Researcher: The target is a Flavobacterium RelE/ParE family toxin from a type II toxin-antitoxin system: MARRLIWSVESRNSRKNIFDYWNNRNKSKVYSRKQNLLFNTNLKIVVQLPELGKPTFRKDSKFIIISHFEIIYKITPDEIVVLDIWDTRQKPQDFPIK

The starting nanobody is: QVQLQESGGGLVQAGGSLRLSCAASGRSISLFVMGWFRQAPGKEREFVTAIGPEGDSPNYADSVKGRFTISRDNAKNTAYLQMNSLKPEDTAVYYCAGGFSIETRSPSDYRYWGQGTQVTVSS

Modelled complex:
């Protein structure tokens, strides 16, 4: 039985801010919709094989790289919890500071 | 997505002290390993020190052990490097870096980098 995929409050905010940034820069939602699909596809793989992620200092957590995004997630017996997403191509001044 | 900005560099006499800060903006660094690297002219960027996300497991290059102390204040979204007993050999541009990797000693372990701050130690 596969673990349930959960997005933390922080990771949902990060995803929204990433999409807002790229939608505004591109004047289109096409890129963000494509990236969201890529996130969902790769996170389904993580649910099945969570130990394929790269190790972190947190023993209960791993991270993966998808395109120019890094996603850190926590592994529990019943859940994969996405803790945050980092976009390696944004400048902070192009993005609301939170 | 995160911007790292070093400050606190400058000119100091040998034997003196400096405290570098690495202020992060845009995102919290509470999940990051934070590291410091330095690069002297004509040399490769070399590891100085790193610290885990909870202020845990600090480790140091042999050349700075006992003289330098890394710390962080996640509430202020800032990492610090206290440098004591400075030597002319410590002259370099100092960079802070952030990443998720458990490995901490290579530049390739980090995704996010500051612009650097110059530290110059005179005789």
């Amino acid at each position: 039985m596969a673990r349930r995929l959960i997005w933390s409050v922080e990771s949902r905010n990060s995803r929204k801010n990433i999409f807002d940034y790229w939608n505004n820069r591109n004047k289109s939602k096409v890129y963000s919709r494509k990236q969201n699909l890529l996130f969902n596809t790769n996170l389904k793989i993580v649910v099945q094989l969570p130990e394929l992620g790269k190790p972190t200092f947190r023993k209960d957590s791993k991270f993966i790289i998808i395109s120019h995004f890094e996603i850190i997630y926590k592994i529990t017996p019943d859940e994969i919890v996405v803790l945050d997403i980092w976009d390696t191509r944004q400048k902070p001044q192009d993005f609301p500071i939170k | 997505q995160v911007q790292l900005q070093e400050s606190g560099g400058g000119l100091v006499q040998a034997g003196g002290s400096l405290r570098l800060s690495c202020a992060a903006s845009g995102r919290s660094i509470s999940l990051f390993v934070m590291g410091w690297f330095r690069q002297a002219p004509g040399k490769e960027r070399e590891f100085v020190t790193a610290i885990g996300p909870e202020g845990d497991s600090p480790n140091y290059a042999d050349s700075v052990k006992g003289r330098f102390t890394i710390s962080r204040d996640n509430a202020k979204n800032t990492a610090y490097l206290q440098m004591n007993s400075l030597k002319p050999e410590d002259t370099a541009v100092y960079y802070c870096a952030g990443g998720f990797s458990i490995e901490t000693r290579s530049p390739s372990d980090y995704r996010y980098w500051g612009q650097g701050t110059q530290v110059t130690v005179s005789s």

Where does it sit?

Modeller: All structures and binding outcomes here are predicted from modelled complexes, not measured. Numbering is sequential along each chain, not an antibody scheme. The nanobody covers target strand residues F63, E70, I72 and D84 to D87, reaches helix residue S14, and meets the target loop from P55 to R58. The target's aromatic F57 and W86 each touch several binder side chains.

Researcher: What is the expected binding outcome of P53W, in CDR2?

Modeller: Probably diminished binding. Proline rests against target F57, whereas tryptophan leaves the complex without a reliable pose. The large indole may not fit, or the loop may need proline's rigidity. The starting design remains the current lead.

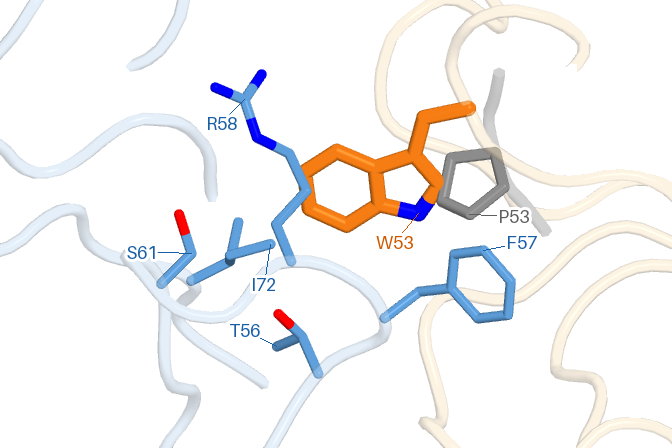
P53W near target T56, F57 and R58, with the old side chain gray, the new one orange and target residues blue. These views use one predicted model apiece and draw its polar contacts as dashes; the description keeps to bonds found in a majority of the models.

Researcher: Does R111H, in CDR3, bind better or worse than the current lead?

Modeller: Neither, it is predicted to be about the same, so arginine stays. Arginine forms a salt bridge with target E70 and touches T88. In a shifted pose, histidine hydrogen-bonds to E70 and lies against target W86, which suggests the salt bridge is replaceable.

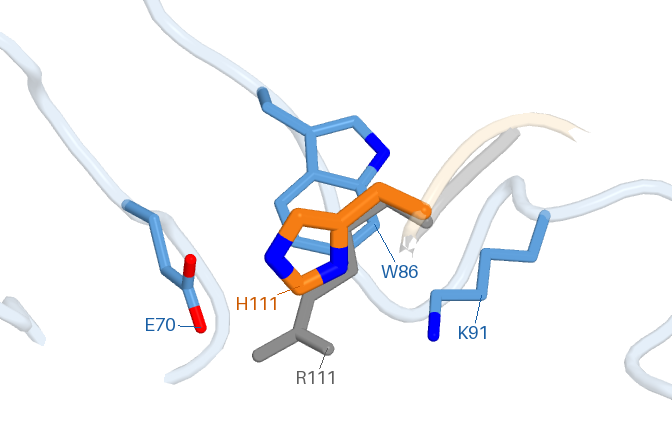
R111H near target E70, W86 and K91, with the old binder laid onto the new pose.

Researcher: Is the binder improved by I102Y, also in CDR3?

Modeller: It appears not; predicted binding holds level. Both side chains lie against target P55 and T56. Tyrosine adds a backbone-to-backbone hydrogen bond with P55, apparently too little by itself to displace the current lead.

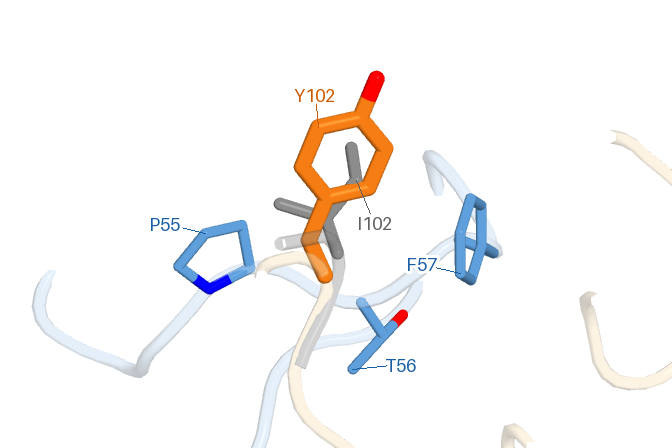
I102Y beside target P55, T56 and F57.

Researcher: Would you keep or drop R27Y, in CDR1?

Modeller: Drop it; predicted binding suffers. Arginine makes a salt bridge with target D84, hydrogen-bonds to S14 and the I85 backbone, and leans on W86. The tyrosine variant cannot be placed with confidence, plausibly because a neutral hydroxyl cannot replace a charged group that donates hydrogen bonds in several directions.

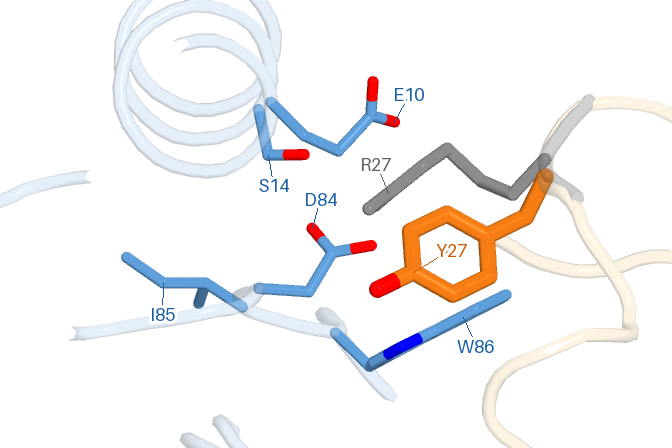
R27Y laid onto the earlier pose, near target S14, D84, I85 and W86.

Researcher: Up, down, or flat: binding after G52Y, in CDR2?

Modeller: Far down, in the prediction. Glycine only grazes target F57, and with tyrosine no dependable binding mode emerges. There may be too little room for a ring here.

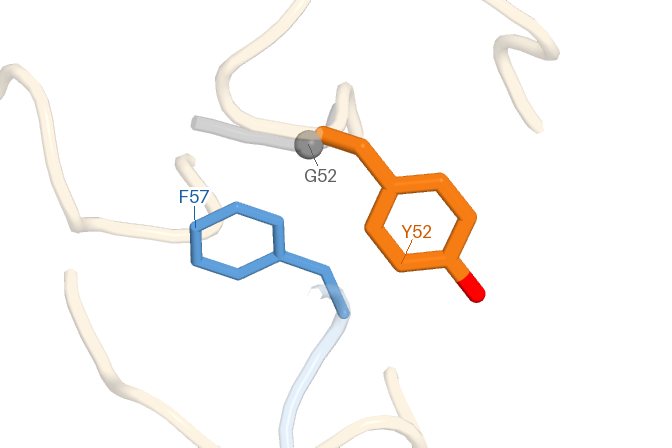
G52Y beside target F57.

Researcher: What is the expected outcome of S28N, in CDR1?

Modeller: Probably unchanged binding, so it isn't carried forward. Serine just brushes target W86. With asparagine the pose moves and the side chain has no lasting target contact, so this position seems peripheral.

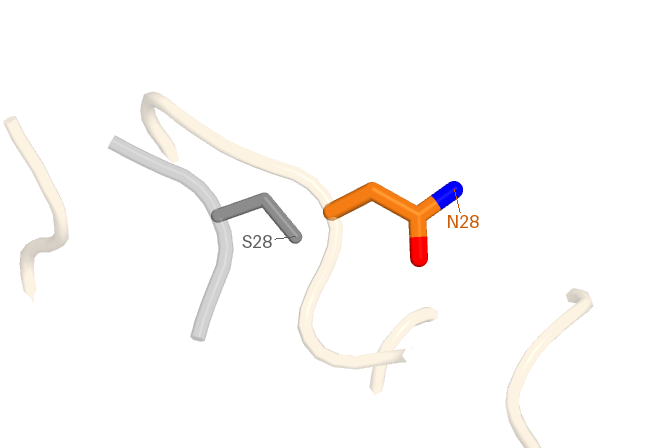
S28N, with no target residue close enough to be drawn.

Researcher: I'm deciding whether to order R27I. Does it bind better or worse?

Modeller: Worse; modelled binding drops. Isoleucine's hydrocarbon side chain cannot reproduce arginine's bonds to target S14, D84 and I85, which may be why the complex has no convincing arrangement.

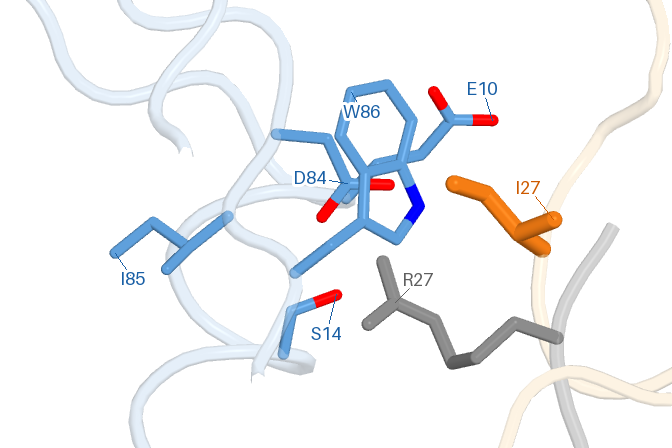
R27I near target S14, D84, I85 and W86.

Researcher: Is the binder improved by G52D?

Modeller: It appears not; the prediction hardly changes, and glycine stays. The pose shifts, and aspartate rests on target F57, which glycine scarcely reaches. A small side chain seems tolerable, pointing to bulk as tyrosine's problem.

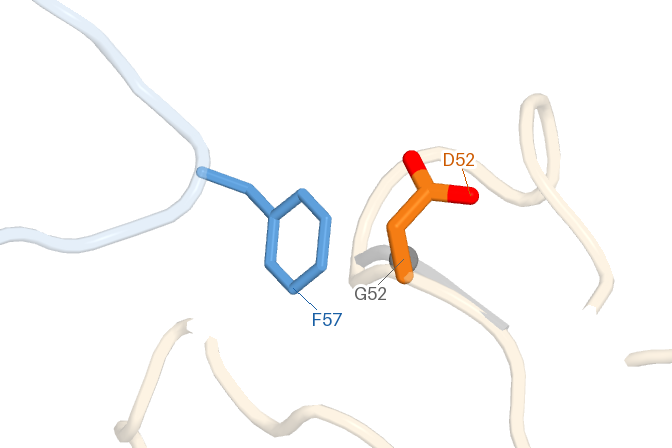
G52D beside target F57.

Researcher: Would you keep or drop I102R?

Modeller: Keep it; predicted binding improves greatly, making this the current lead. Arginine retains isoleucine's contacts with target P55 and T56, adds a backbone hydrogen bond to P55, and reaches F57. Elsewhere, binder Y112 gains a hydrogen bond to target E70. Tyrosine at 102 makes the same backbone bond without benefit, so the flexible side chain's reach to F57 is a likelier explanation.

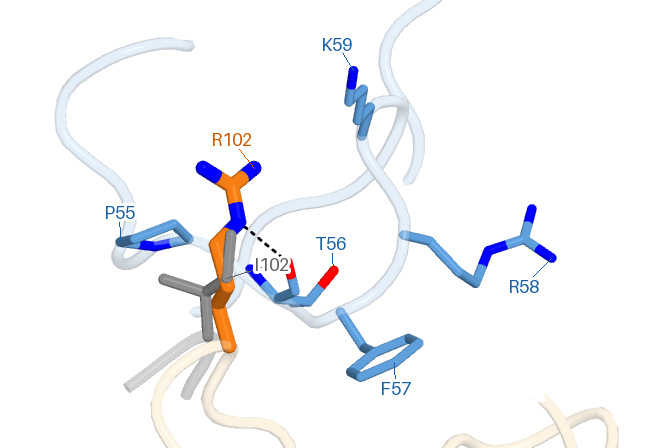
I102R along the target loop from P55 to K59.

Researcher: Up, down, or flat: binding after adding R27W to that lead?

Modeller: Sharply down, as modelled. Arginine's network with target S14, D84 and I85 gives way to an uncertain pose. Tryptophan offers a broad packing surface, but that apparently cannot compensate for the lost charge and hydrogen bonds.

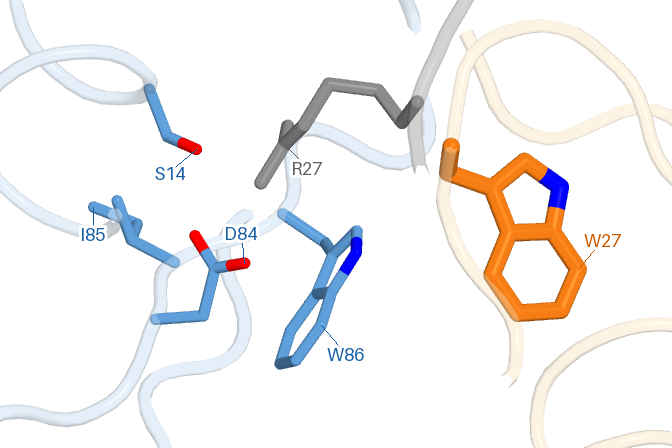
R27W near target S14, D84, I85 and W86.

Researcher: What should I expect from S101V, in CDR3?

Modeller: Probably much diminished binding. Serine lightly touches target P55, T56, F57 and F63, while valine skims only T56 and F57. The pose shifts, binder Q1 and V2 lose target W86, and Q1 also loses D87. A larger, branched side chain may disturb CDR3 enough to reseat the nanobody.

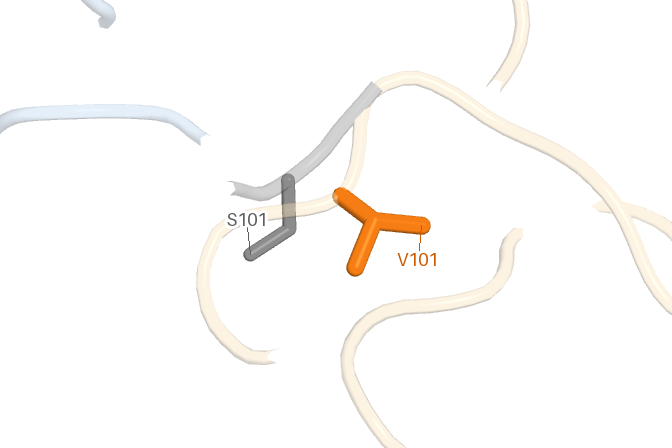
S101V with the old binder laid onto the new pose and no target residue close enough to be drawn.

Researcher: Does the neighbouring substitution F100L bind better or worse than the current lead?

Modeller: Better; predicted binding improves by a large margin, and F100L/I102R becomes the current lead. Leucine sits among the same target residues as phenylalanine: F63, E70, I72 and W86. Binder L31 gains contact with W86 while Q1 and V2 lose it, and binder Y112 loses its hydrogen bond to E70. These exchanges don't clearly explain the gain, though a smaller aliphatic side chain may fit this mostly hydrophobic patch more comfortably.

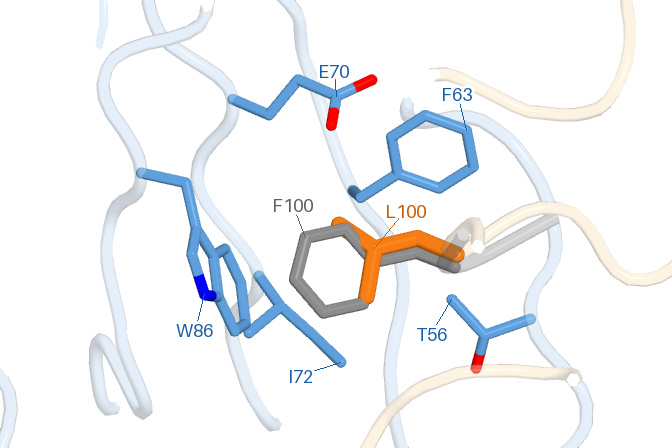
F100L among target F63, E70, I72 and W86.

Researcher: Is that design improved by R102Q?

Modeller: It appears not; computed binding is about the same, so arginine stays. Glutamine keeps the backbone bond to target P55 and the packing against P55, T56 and F57. That suggests reach along this loop matters more than positive charge.

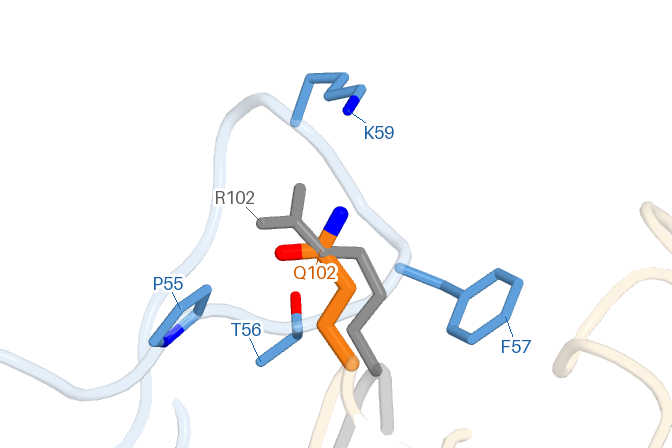
R102Q beside target P55, T56, F57 and K59.

Researcher: Would you keep or drop L31H, in CDR1?

Modeller: Either way; expected binding doesn't shift, and the current lead keeps leucine. Histidine preserves the contact with target W86 and adds I72 and L83, while binder E54 gains a salt bridge to target R58. However, binder Q1 loses its backbone bond to target Q90, and binder T104 leaves target F57. The gains and losses may cancel.

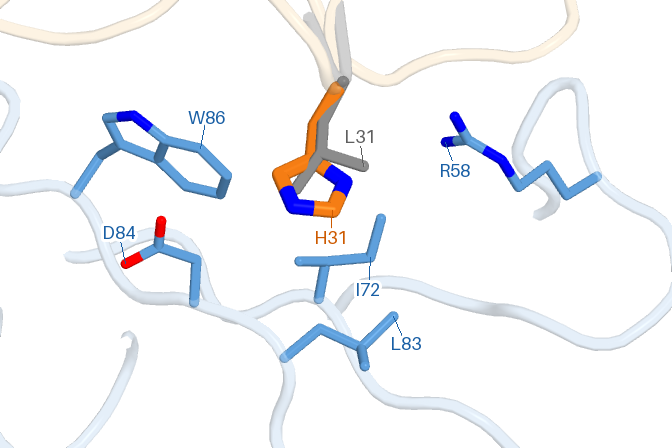
L31H near target R58, I72, L83 and W86.

Researcher: Up, down, or flat: binding after S101Q?

Modeller: This step is predicted to take it far down. Serine touches target F63 in the current lead, and so does glutamine. But binder R102 loses target F57 and binder Q1 loses its backbone bond to target Q90, while binder R45, Y95 and W113 pick up target P96. As with valine, extra bulk at 101 seems to upset contacts elsewhere.

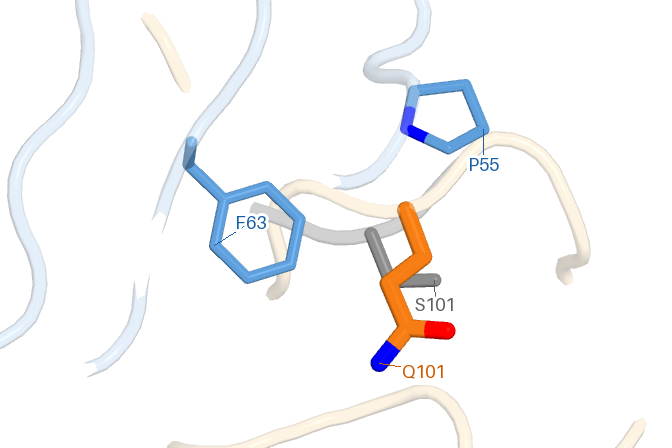
S101Q near target P55 and F63.

Researcher: What is the expected outcome of V33L, in CDR1?

Modeller: Probably unchanged binding, so valine stays. Either side chain rests on target F57, although with leucine, binder T104 loses its contact with that ring. The extra carbon seems to bring no net benefit.

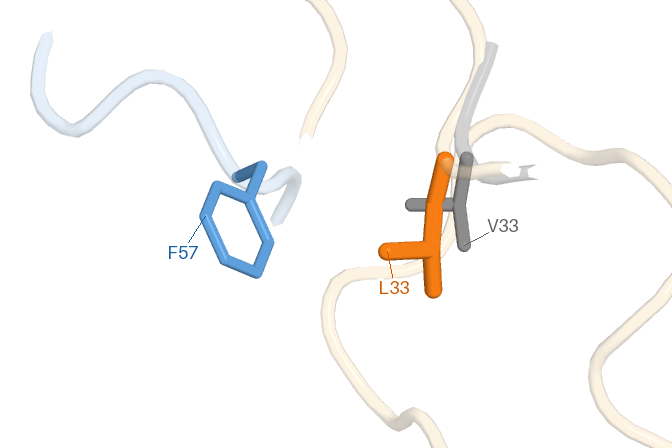
V33L beside target F57.

Researcher: Would L100Y bind better or worse than the current lead?

Modeller: Worse; predicted binding drops steeply. Tyrosine keeps target F63 and I72, hydrogen-bonds to E70 and makes a backbone bond with F57, but loses leucine's contact with W86. The pose shifts, bringing binder R111 and Y112 onto W86 and taking binder Q1 off target D87 and Q90. Together with phenylalanine, this suggests a ring fits less well here, even when it adds hydrogen bonds.

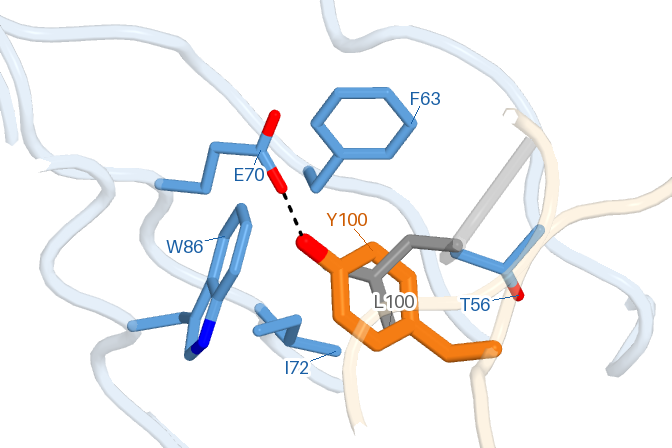
L100Y among target F63, E70, I72 and W86.

Researcher: Is the binder improved by R27L?

Modeller: It appears not; modelled binding worsens greatly. Leucine only brushes target W86, and arginine's bonds to S14, D84 and I85 are gone. Binder Q1 also loses contacts with target D87 and Q90. New contacts from binder L31 to target L83 and binder E54 to target R58 apparently cannot make up for that.

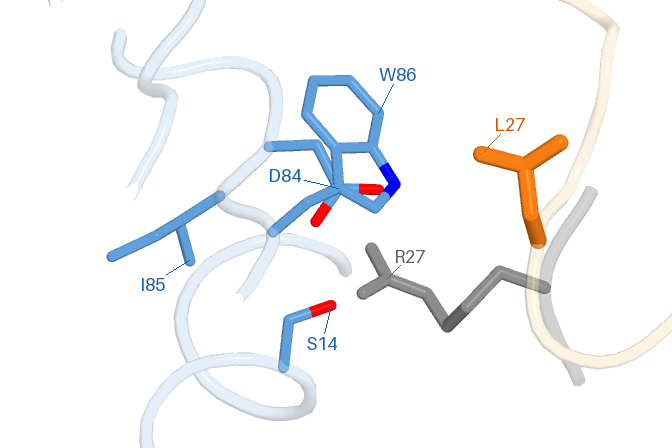
R27L near target S14, D84, I85 and W86.

Researcher: Which design comes out best overall?

Modeller: F100L/I102R, which has a confidently modelled interface and is predicted to bind far better than the start: QVQLQESGGGLVQAGGSLRLSCAASGRSISLFVMGWFRQAPGKEREFVTAIGPEGDSPNYADSVKGRFTISRDNAKNTAYLQMNSLKPEDTAVYYCAGGLSRETRSPSDYRYWGQGTQVTVSS

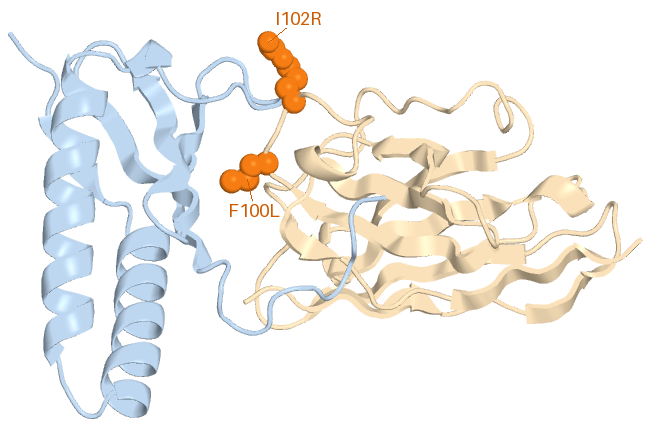
The whole final complex, with the target pale blue, the binder pale orange and the F100L/I102R side chains as orange spheres.

Researcher: So what does this target want from a binder?

Modeller: The predictions favor arginine at binder position 27, linking target S14, D84 and I85. At 100 they favor leucine against target F63, E70, I72 and W86. At 102 they favor a long, flexible side chain, arginine or glutamine, that follows target P55 and T56 as far as F57. Around these, binder L31 and F32 cover target W86, while binder V33, P53, S57 and T104 surround target F57.

They also favor keeping the small serine at 101, and avoiding aromatic or aliphatic replacements at 27, aromatics at 100, and bulky rings at 52 and 53. The substitutions tried at 28, 31, 33 and 111 leave predicted binding about level. An added hydrogen bond alone is a poor guide here, and side-chain fit appears to count for more.